Sequence changes in a nanobody modelled against a GIY-YIG nuclease family protein

The target was a GIY-YIG nuclease family protein from Ruoffia, possibly a single domain of it: MDKKSRKQLINEYKNRKPEMGIISIKNNSTKERFLDISKSIQADLNSHRFKLKANWHPNHRIQVIWNEHSEADFEFSVIKELEYEDSTVDYTEKLEAILMECLEADHYASRLNKE

The starting binder was a nanobody, numbered sequentially along its chain: QVQLQESGGGLVQAGGSLRLSCKASGIILSELGVTWYRQAPGKERELVALITPDGTTETVDSVKGRFTISRDNVQNTVYLEMNNLKPEDTAVYYCNAIRRGSRDGYWGQGTQVTVSS

Structure prediction before any mutation:
Amino acid sequence: MDKKSRKQLINEYKNRKPEMGIISIKNNSTKERFLDISKSIQADLNSHRFKLKANWHPNHRIQVIWNEHSEADFEFSVIKELEYEDSTVDYTEKLEAILMECLEADHYASRLNKE
Amino acid sequence: QVQLQESGGGLVQAGGSLRLSCKASGIILSELGVTWYRQAPGKERELVALITPDGTTETVDSVKGRFTISRDNVQNTVYLEMNNLKPEDTAVYYCNAIRRGSRDGYWGQGTQVTVSS
């Protein structure tokens, strides 16, 4: 009879609840950092990378830089995680507040969610 | 009124094939970026494939070589040809159509794909 470890059970619980936070896409050559809130971190990062590769990203500036630089020049990361208990609650205001702090801390940073 | 309708899902044995369709009314798919997403039980929705108006296509690595996205402009329909299906491909598949520069777009209701081992 197989028994899962306590760590294994905790990891399965976390994996059923999407991670939220502030995602970052940074070009190391220009030092430009594009930030956005995310309610599903890995899904959003994957979607951004995919749209950039297809030349169909809604942010014009990041698409231009993507087309002019190697993909290896970009760093996709999470710079801040939001801990939460109830996935049915709307965390937009909390996430936006964290995003504003991140933008204030880095003069090379701008919002990814831009026309 | 704009509507996207997925079809072509179903139950298939591992190694089999399916072709999904995303048919649009009220909007012209050849002018939009059309994306297939999938969501398995207990997992986050993930991007699978994308086709742009100029015909550029991208597919996620996990399905590359097995899935092909295409478009029929006369039928106003986008397809996802899925070959060599695996149980891991079991999910509800959704199509999404968006204009260049837009973050939002139109979603279909989804079609279930179930791959038995």
């Amino acid at each position: 009879m197989d028994k899962k470890s306590r760590k294994q059970l905790i990891n399965e619980y976390k994996n059923r609840k999407p991670e939220m936070g502030i995602i970052s896409i940074k070009n190391n050559s220009t030092k430009e950092r594009f930030l956005d809130i995310s309610k599903s971190i890995q899904a959003d990062l994957n979607s951004h990378r995919f749209k950039l590769k297809a030349n169909w990203h809604p942010n014009h500036r990041i698409q231009v830089i993507w087309n002019e630089h190697s993909e290896a020049d970009f760093e996709f990361s999470v710079i801040k995680e939001l801990e939460y208990e109830d996935s049915t609650v709307d965390y937009t205001e909390k996430l936006e507040a964290i995003l504003m702090e991140c933008l204030e801390a880095d003069h090379y940073a701008s919002r990814l969610n831009k026309e | 009124q704009v509507q996207l309708q997925e079809s072509g899902g179903g139950l298939v044995q591992a190694g089999g094939s399916l072709r999904l369709s995303c048919k649009a009314s009220g909007i012209i798919l050849s002018e939009l970026g059309v994306t297939w997403y999938r969501q398995a039980p207990g997992k986050e929705r993930e991007l699978v494939a994308l086709i742009t108006p100029d015909g550029t296509t991208e597919t996620v690595d996990s399905v590359k070589g097995r899935f092909t996205i295409s478009r029929d402009n006369v039928q106003n329909t986008v397809y996802l040809e899925m070959n060599n299906l695996k149980p891991e491909d079991t999910a509800v598949y959704y199509c999404n159509a968006i204009r260049r520069g837009s973050r939002d777009g139109y979603w279909g209701q989804g079609t279930q794909v179930t791959v038995s081992s």

Nothing described here was made or measured; all structures and effects on binding are predictions.

The first candidate combined L50I, T52I, T59F and S102T and was predicted to bind much more weakly than its parent, the starting design. In the parent's CDR2, Leu50 rested against target Phe50 and Ala54, and Thr52 against target Trp56, while Thr59 and the CDR3 residue Ser102 only grazed the target. The candidate had no reliable binding mode, and no individual swap could be blamed.

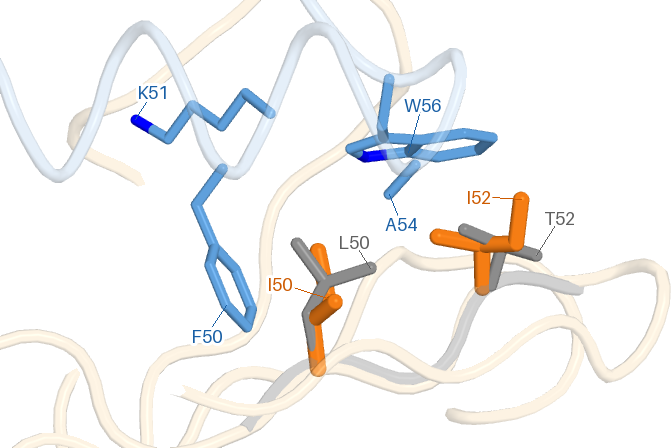
L50I and T52I overlaid on the parent's pose near target Phe50, Lys51, Ala54 and Trp56, with old side chains gray, new ones orange and target residues blue. Only one of the repeated predictions is pictured each time, with dashes for its possible hydrogen bonds; some don't hold up in repeat predictions, and the text doesn't count them.

With T52L alone, predicted affinity decreased. The parent's Thr52 lay against target Trp56, but with leucine the complex could not be modelled with confidence. Added hydrophobicity was evidently not enough beside this ring, and leucine's shape may have fitted poorly. The starting design remained the parent.

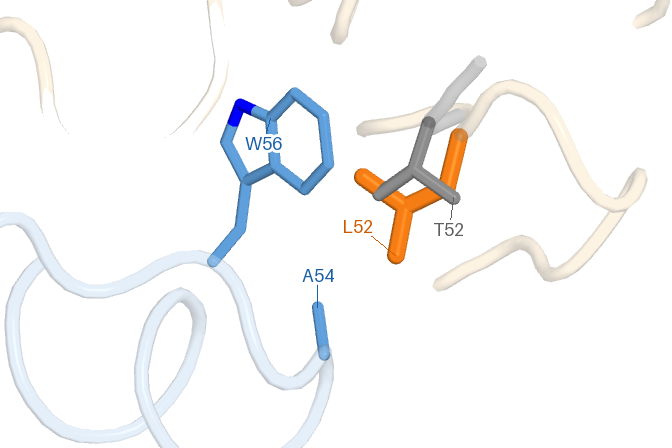
T52L beside target Ala54 and Trp56.

E58L, I98F, R103S and G105E together strengthened the modelled interaction. Leu58 in CDR2 kept the glutamate's contacts with target Phe50, Lys53 and Ala54, plausibly suiting the ring and methyl group better than a carboxylate did. In CDR3, Ile98 had met only target Trp56, whereas Phe98 also reached Lys51 and Pro58. Ser103 gave up the arginine's packing and its hydrogen bonds to target Leu112 and Asn113, and Glu105 came into slight contact with target Lys51. Hydrogen bonds also appeared from binder Glu44 and Gly101 to the backbones of target Ala43 and Pro58, respectively. Broader nonpolar packing may explain the gain, although no swap was isolated. This candidate became the parent.

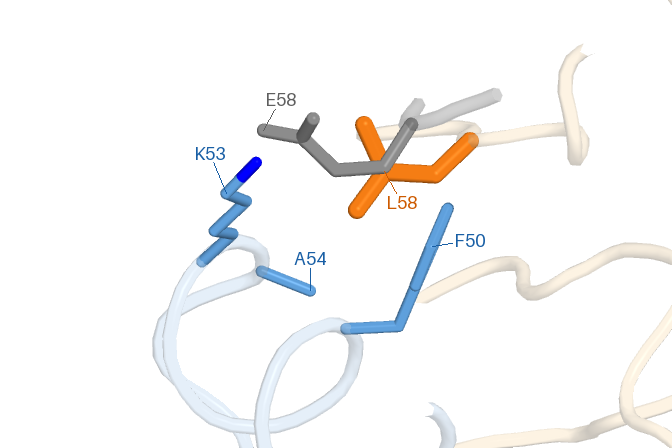
E58L with target Phe50, Lys53 and Ala54.

The combination of E31A, G33F, T52W and L58M was predicted to weaken binding sharply. The parent's Glu31 and Gly33, in CDR1, had brushed target Trp56, Thr52 had packed against it, and Leu58 had covered the patch around target Phe50. No dependable pose emerged. Placing large aromatic groups at both 33 and 52 may have crowded the tryptophan.

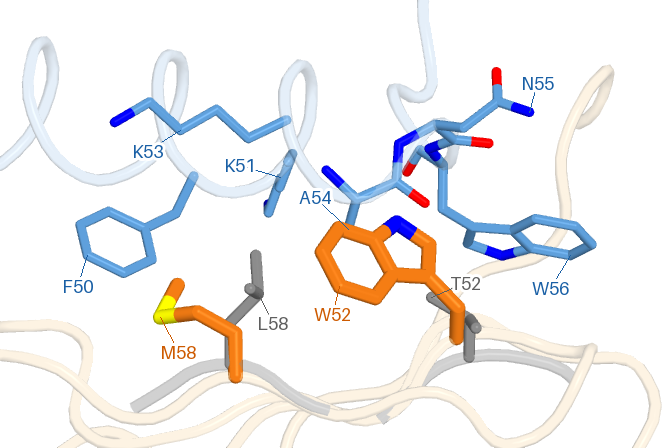
T52W and L58M superimposed on the parent's pose, with target Phe50, Lys51 and Lys53 through Trp56.

G33Y by itself caused a large decrease in predicted affinity. Gly33 had sat at the edge of target Trp56, and tyrosine there left the nanobody without a credible placement. The position may offer little room for a side chain, or the loop may depend on glycine's backbone flexibility.

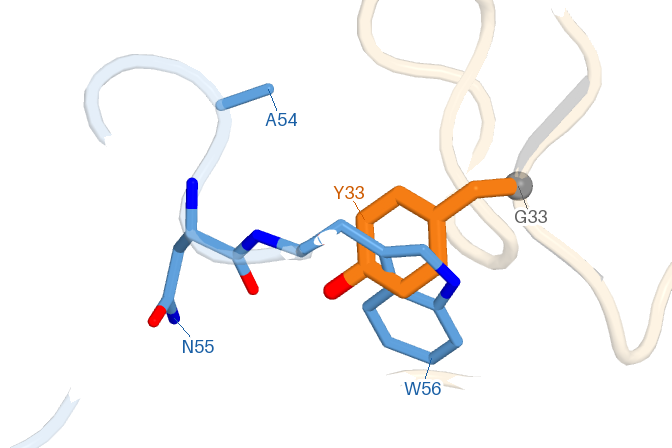
G33Y on the parent's pose, near target Ala54, Asn55 and Trp56.

For G33R, L50W, F98Y and G101L, the modelled interaction became far weaker. Besides Gly33, these swaps altered Leu50, which lay on target Lys51 and Ala54; Phe98, which spanned target Lys51, Trp56 and Pro58; and Gly101, whose backbone bonded to that of Pro58. Every replacement was larger, so crowding was a possible cause, but the pose was too uncertain to locate it.

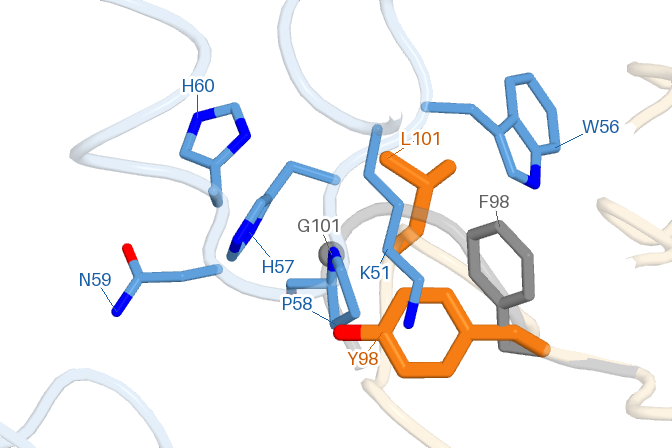
F98Y and G101L overlaid on the parent's pose, with target Lys51 and Trp56 through His60.

The CDR3 swap E105Y was predicted to weaken binding. Glu105 had made only marginal contact with target Lys51, while tyrosine packed against target Pro58. The added packing apparently did not make up for removing a negative charge near the lysine, and the parent kept its glutamate.

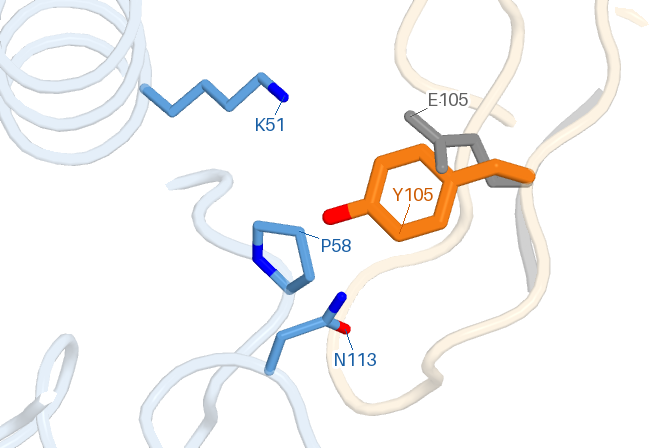
E105Y among target Lys51, Pro58 and Asn113.

Predicted affinity increased with R99F, also in CDR3. Arg99 had skimmed target Pro58, and phenylalanine touched both Pro58 and Trp56 only lightly. Binder Glu44 meanwhile lost its hydrogen bond to target Ala43. These contacts did not explain the gain, which may have come from an effect on the loop's conformation. Phe99 was carried forward into the new parent.

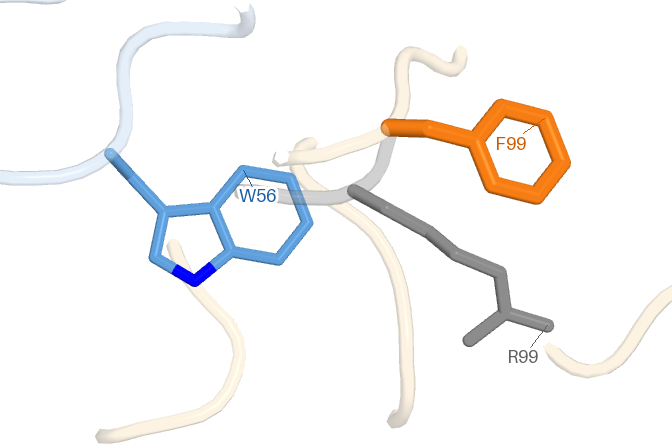
R99F near target Trp56.

A candidate carrying only L50H was predicted to bind far more weakly. In this parent, Leu50 packed against target Lys51, and histidine left no well-defined complex. A flat, polar imidazole was probably a poor substitute for leucine against the hydrocarbon portion of the lysine and its largely nonpolar surroundings.

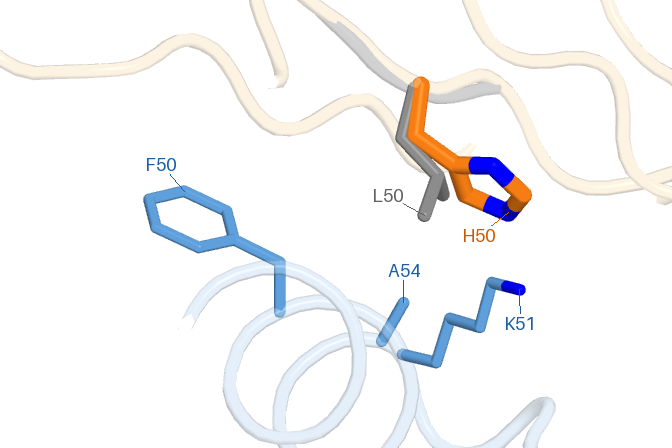
L50H placed on the parent's pose, with target Phe50, Lys51 and Ala54.

G33N, L50N, T52G and F99H together lowered predicted affinity steeply. Asn50 put an amide where leucine had met target Lys51, and Gly52 removed a side chain that had supported target Trp56. The swaps at 33 and 99 added polar groups at the margin of the same ring. Loss of nonpolar packing was a reasonable explanation, though no reliable pose was available to check it.

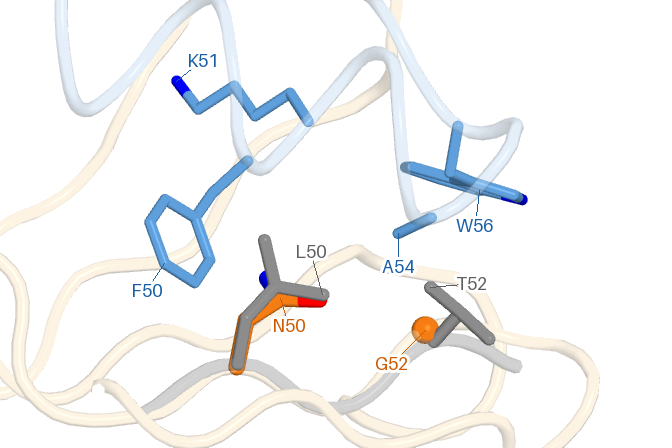
L50N and T52G superimposed on the parent's pose, near target Phe50, Lys51, Ala54 and Trp56.

With G33E, L50I, S102N and S103T, the modelled interaction was much weaker. The parent's Ser103 had hydrogen-bonded to target Asn113 and the backbone of Lys114, while Ser102 had grazed target Pro58. The candidate found no convincing placement. It also changed Gly33 and Leu50, both sensitive to single swaps, so it revealed little about the serines.

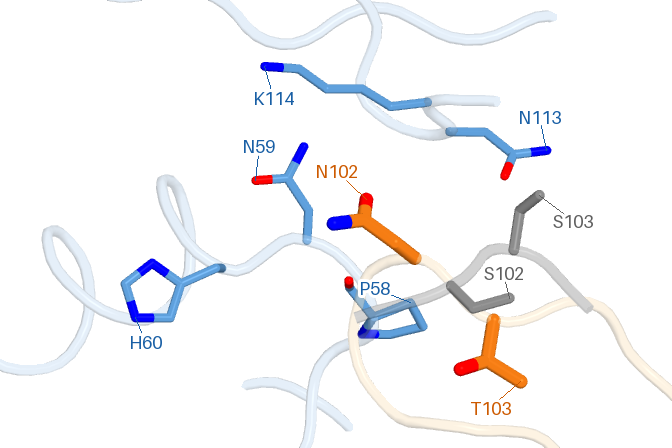
S103T and S102N on the parent's pose, with target Pro58, Asn59, His60, Asn113 and Lys114.

The candidate with I28L and L32A in CDR1 and D54V and T57I in CDR2 was predicted to bind more tightly. Position 32 only brushed target Trp56 before and after, and the others made no sustained contact. Elsewhere, binder Glu105 formed a salt bridge with target Lys51, binder Thr56 packed on target Ala54, and binder Glu44 regained its bond to target Ala43. Lost were the contact of binder Leu47 with target Ser47 and the bond from binder Ser103 to target Asn113. The swaps probably acted indirectly, perhaps by adjusting the loops, and their contributions could not be separated. All four entered the parent.

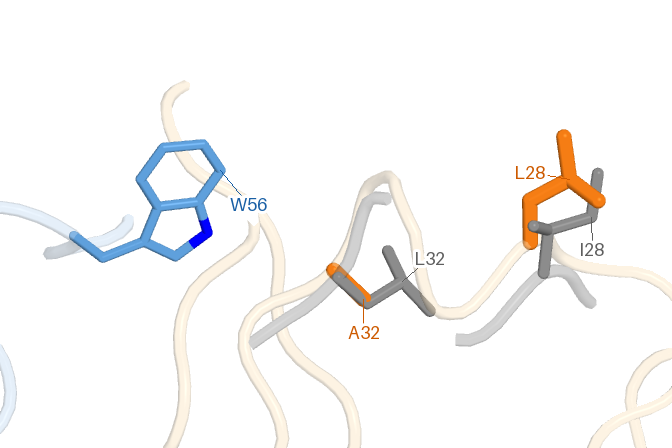
L32A and I28L, shown with target Trp56.

L50R, F99Y, R100K and S103R were jointly predicted to weaken binding greatly. In the parent, Leu50 contacted target Phe50, Lys51 and Ala54, and Phe99 remained peripheral. Arg100 lay on target Trp56 and bonded to the Asn55 backbone, while Ser103 bonded to target Glu115. No trustworthy complex was obtained. Arginine at 50 would bring positive charge close to target Lys51, and lysine at 100 lacks the flat guanidinium group that suits an aromatic neighbour; either could have contributed.

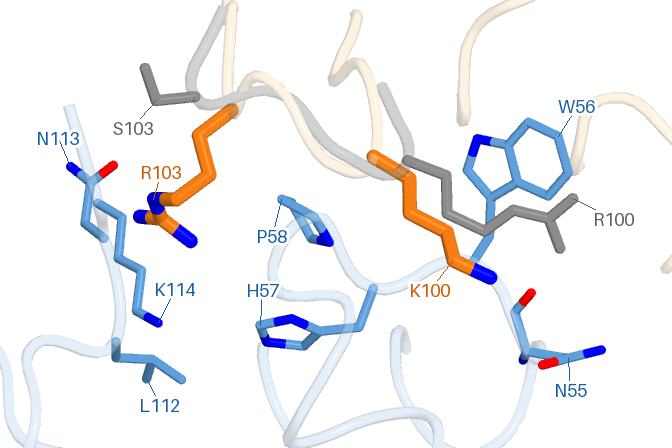
R100K and S103R overlaid on the parent's pose, with target Asn55 through Pro58 and Leu112 through Lys114.

The single swap L58W produced a large drop in predicted affinity. Leu58 had packed on target Phe50, Lys53 and Ala54, whereas tryptophan barely reached Phe50 and Lys53 and lost Ala54. The nearby framework residue Val60 also lost its packing on target Phe50. The bigger side chain thus made less contact, suggesting that the rigid indole could not settle into the space leucine filled.

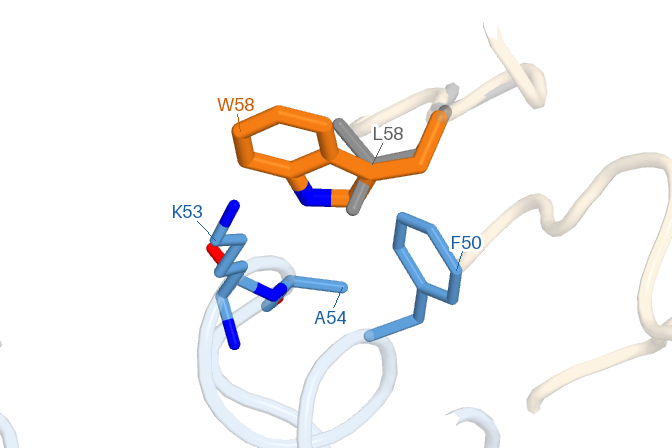
L58W beside target Phe50, Lys53 and Ala54.

T52Q, L58E, F98D and F99W gave a candidate predicted to bind more weakly than the parent. Gln52 stayed on target Trp56 and added a hydrogen bond to the Ala54 backbone. Asp98 replaced phenylalanine's broad packing with a salt bridge to target Lys51 and a hydrogen bond to Trp56. Glu58 kept target Phe50 and Ala54 but lost Lys53, and Trp99 stayed peripheral. Binder Leu50 shifted from target Lys51 and Ala54 toward Trp56, while at target Ser47 the binder gained packing from Leu47 and lost a bond from Tyr37. The new polar interactions seemingly did not repay the lost packing and the cost of stripping water from charged groups.

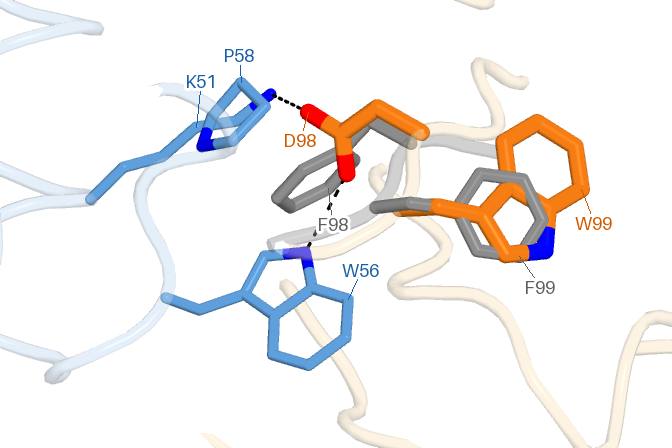
F98D and F99W with target Lys51, Trp56 and Pro58.

Predicted affinity decreased sharply with G33K, L50S, T59G and F99L. Serine was presumably too small and polar to reproduce Leu50's packing on target Phe50, Lys51 and Ala54, and lysine added bulk where Gly33 had approached target Trp56. Thr59 and Phe99 had made only glancing contacts. Without a settled pose, the cause remained uncertain.

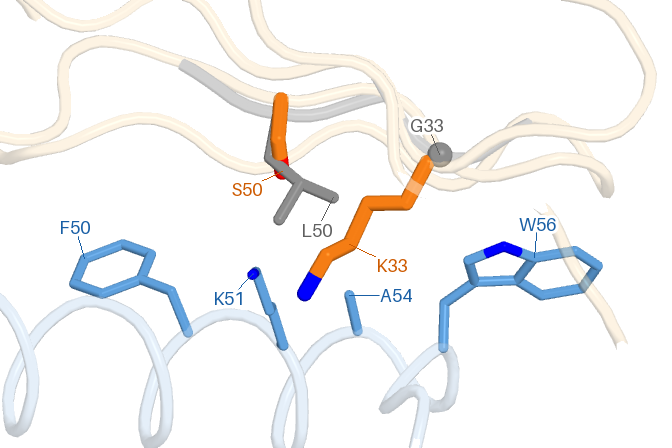
L50S and G33K superimposed on the parent's pose, near target Phe50, Lys51, Ala54 and Trp56.

G101Q left predicted affinity essentially unchanged. Glutamine preserved the glycine's backbone hydrogen bond to target Pro58, and it both packed on and hydrogen-bonded to target His60. The position could therefore accept a side chain, but the extra contacts brought no clear benefit, perhaps because fixing a flexible side chain in place has its own cost. The parent retained Gly101.

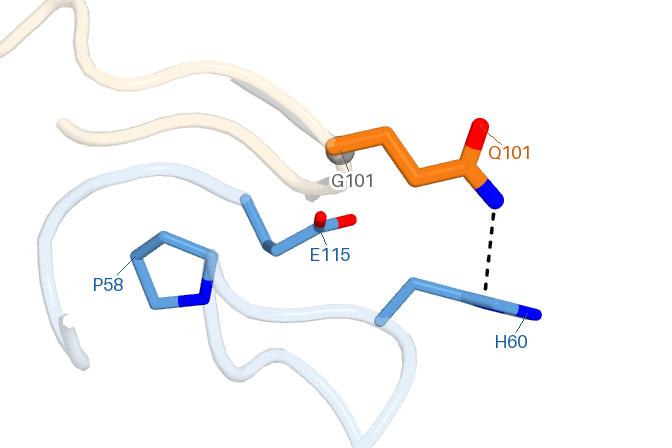
G101Q with target Pro58, His60 and Glu115.

With G33Y, L50P, F99Y and G101Y, the nanobody was predicted to bind much more weakly, and it adopted a different pose. Tyr33 lay on target Ser47 and Phe50, away from Trp56, and Pro50 kept only Phe50 of leucine's former partners. Tyr99 made a hydrogen bond involving the backbone with target Asn46, while Tyr101 met target Tyr13 and Ala43 in place of the glycine's bond to Pro58. These contacts were apparently a poor replacement for the parent's hold on the Trp56 loop.

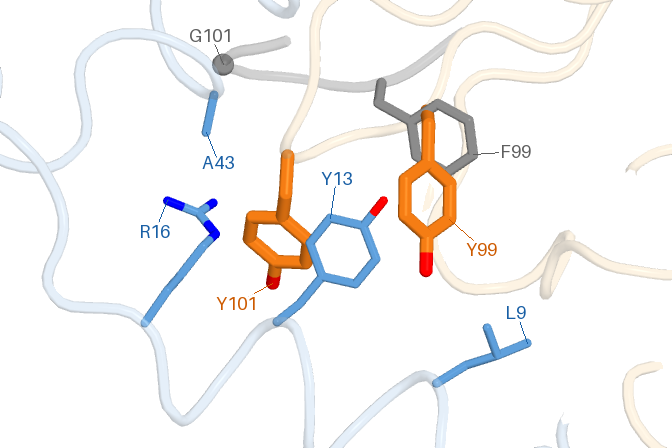
G101Y and F99Y with target Leu9, Tyr13, Arg16 and Ala43, the parent being laid onto the candidate's pose.

The best design overall was the parent carrying I28L, L32A, D54V, T57I, E58L, I98F, R99F, R103S and G105E. It had a confidently modelled interface and was predicted to bind far more tightly than the starting nanobody. Its sequence was: QVQLQESGGGLVQAGGSLRLSCKASGILLSEAGVTWYRQAPGKERELVALITPVGTILTVDSVKGRFTISRDNVQNTVYLEMNNLKPEDTAVYYCNAFFRGSSDEYWGQGTQVTVSS

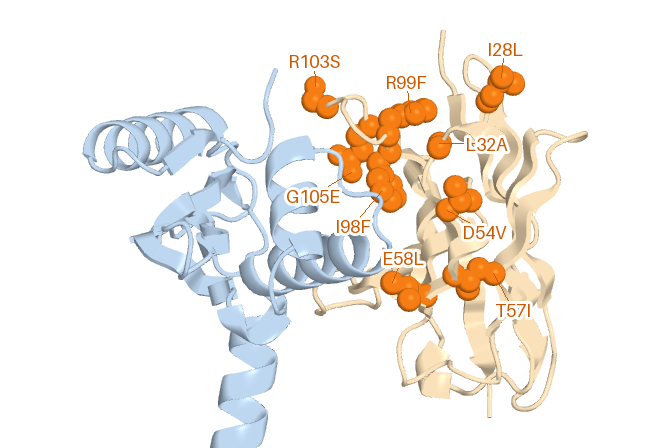
The whole final complex, with the target pale blue, the binder pale orange and side chains that differ from the start as orange spheres.

The predictions favor a binder that covers the target's Phe50 to Ala54 helix segment and the adjoining Trp56 and Pro58 with closely fitted, mostly nonpolar side chains. On the helix, that means leucines at binder positions 50 and 58, supported by Leu47, Thr56 and Val60. Around target Trp56, the favored design has compact Thr52 and Pro53, an aromatic Phe98, and Arg100, which also bonds to the target Asn55 backbone. Phenylalanine is preferred to arginine at 99 despite making little contact. Polar interactions complete the site, with binder Glu105 paired to target Lys51, binder Tyr37 to target Ser47, binder Glu44 to target Ser40 and Ala43, binder Ser103 to target Glu115, and the binder's backbone at 101 to target Pro58.

Single swaps argue against tyrosine at 33 or 105, histidine at 50, leucine at 52 and tryptophan at 58. Every candidate that replaced Gly33 or Leu50 was predicted to bind much more weakly, although most carried other swaps too. Combined swaps also suggest avoiding acidic residues at 58 and 98. In these models, extra bulk or extra hydrogen bonds were no substitute for side chains that fitted the surface around target Phe50 and Trp56.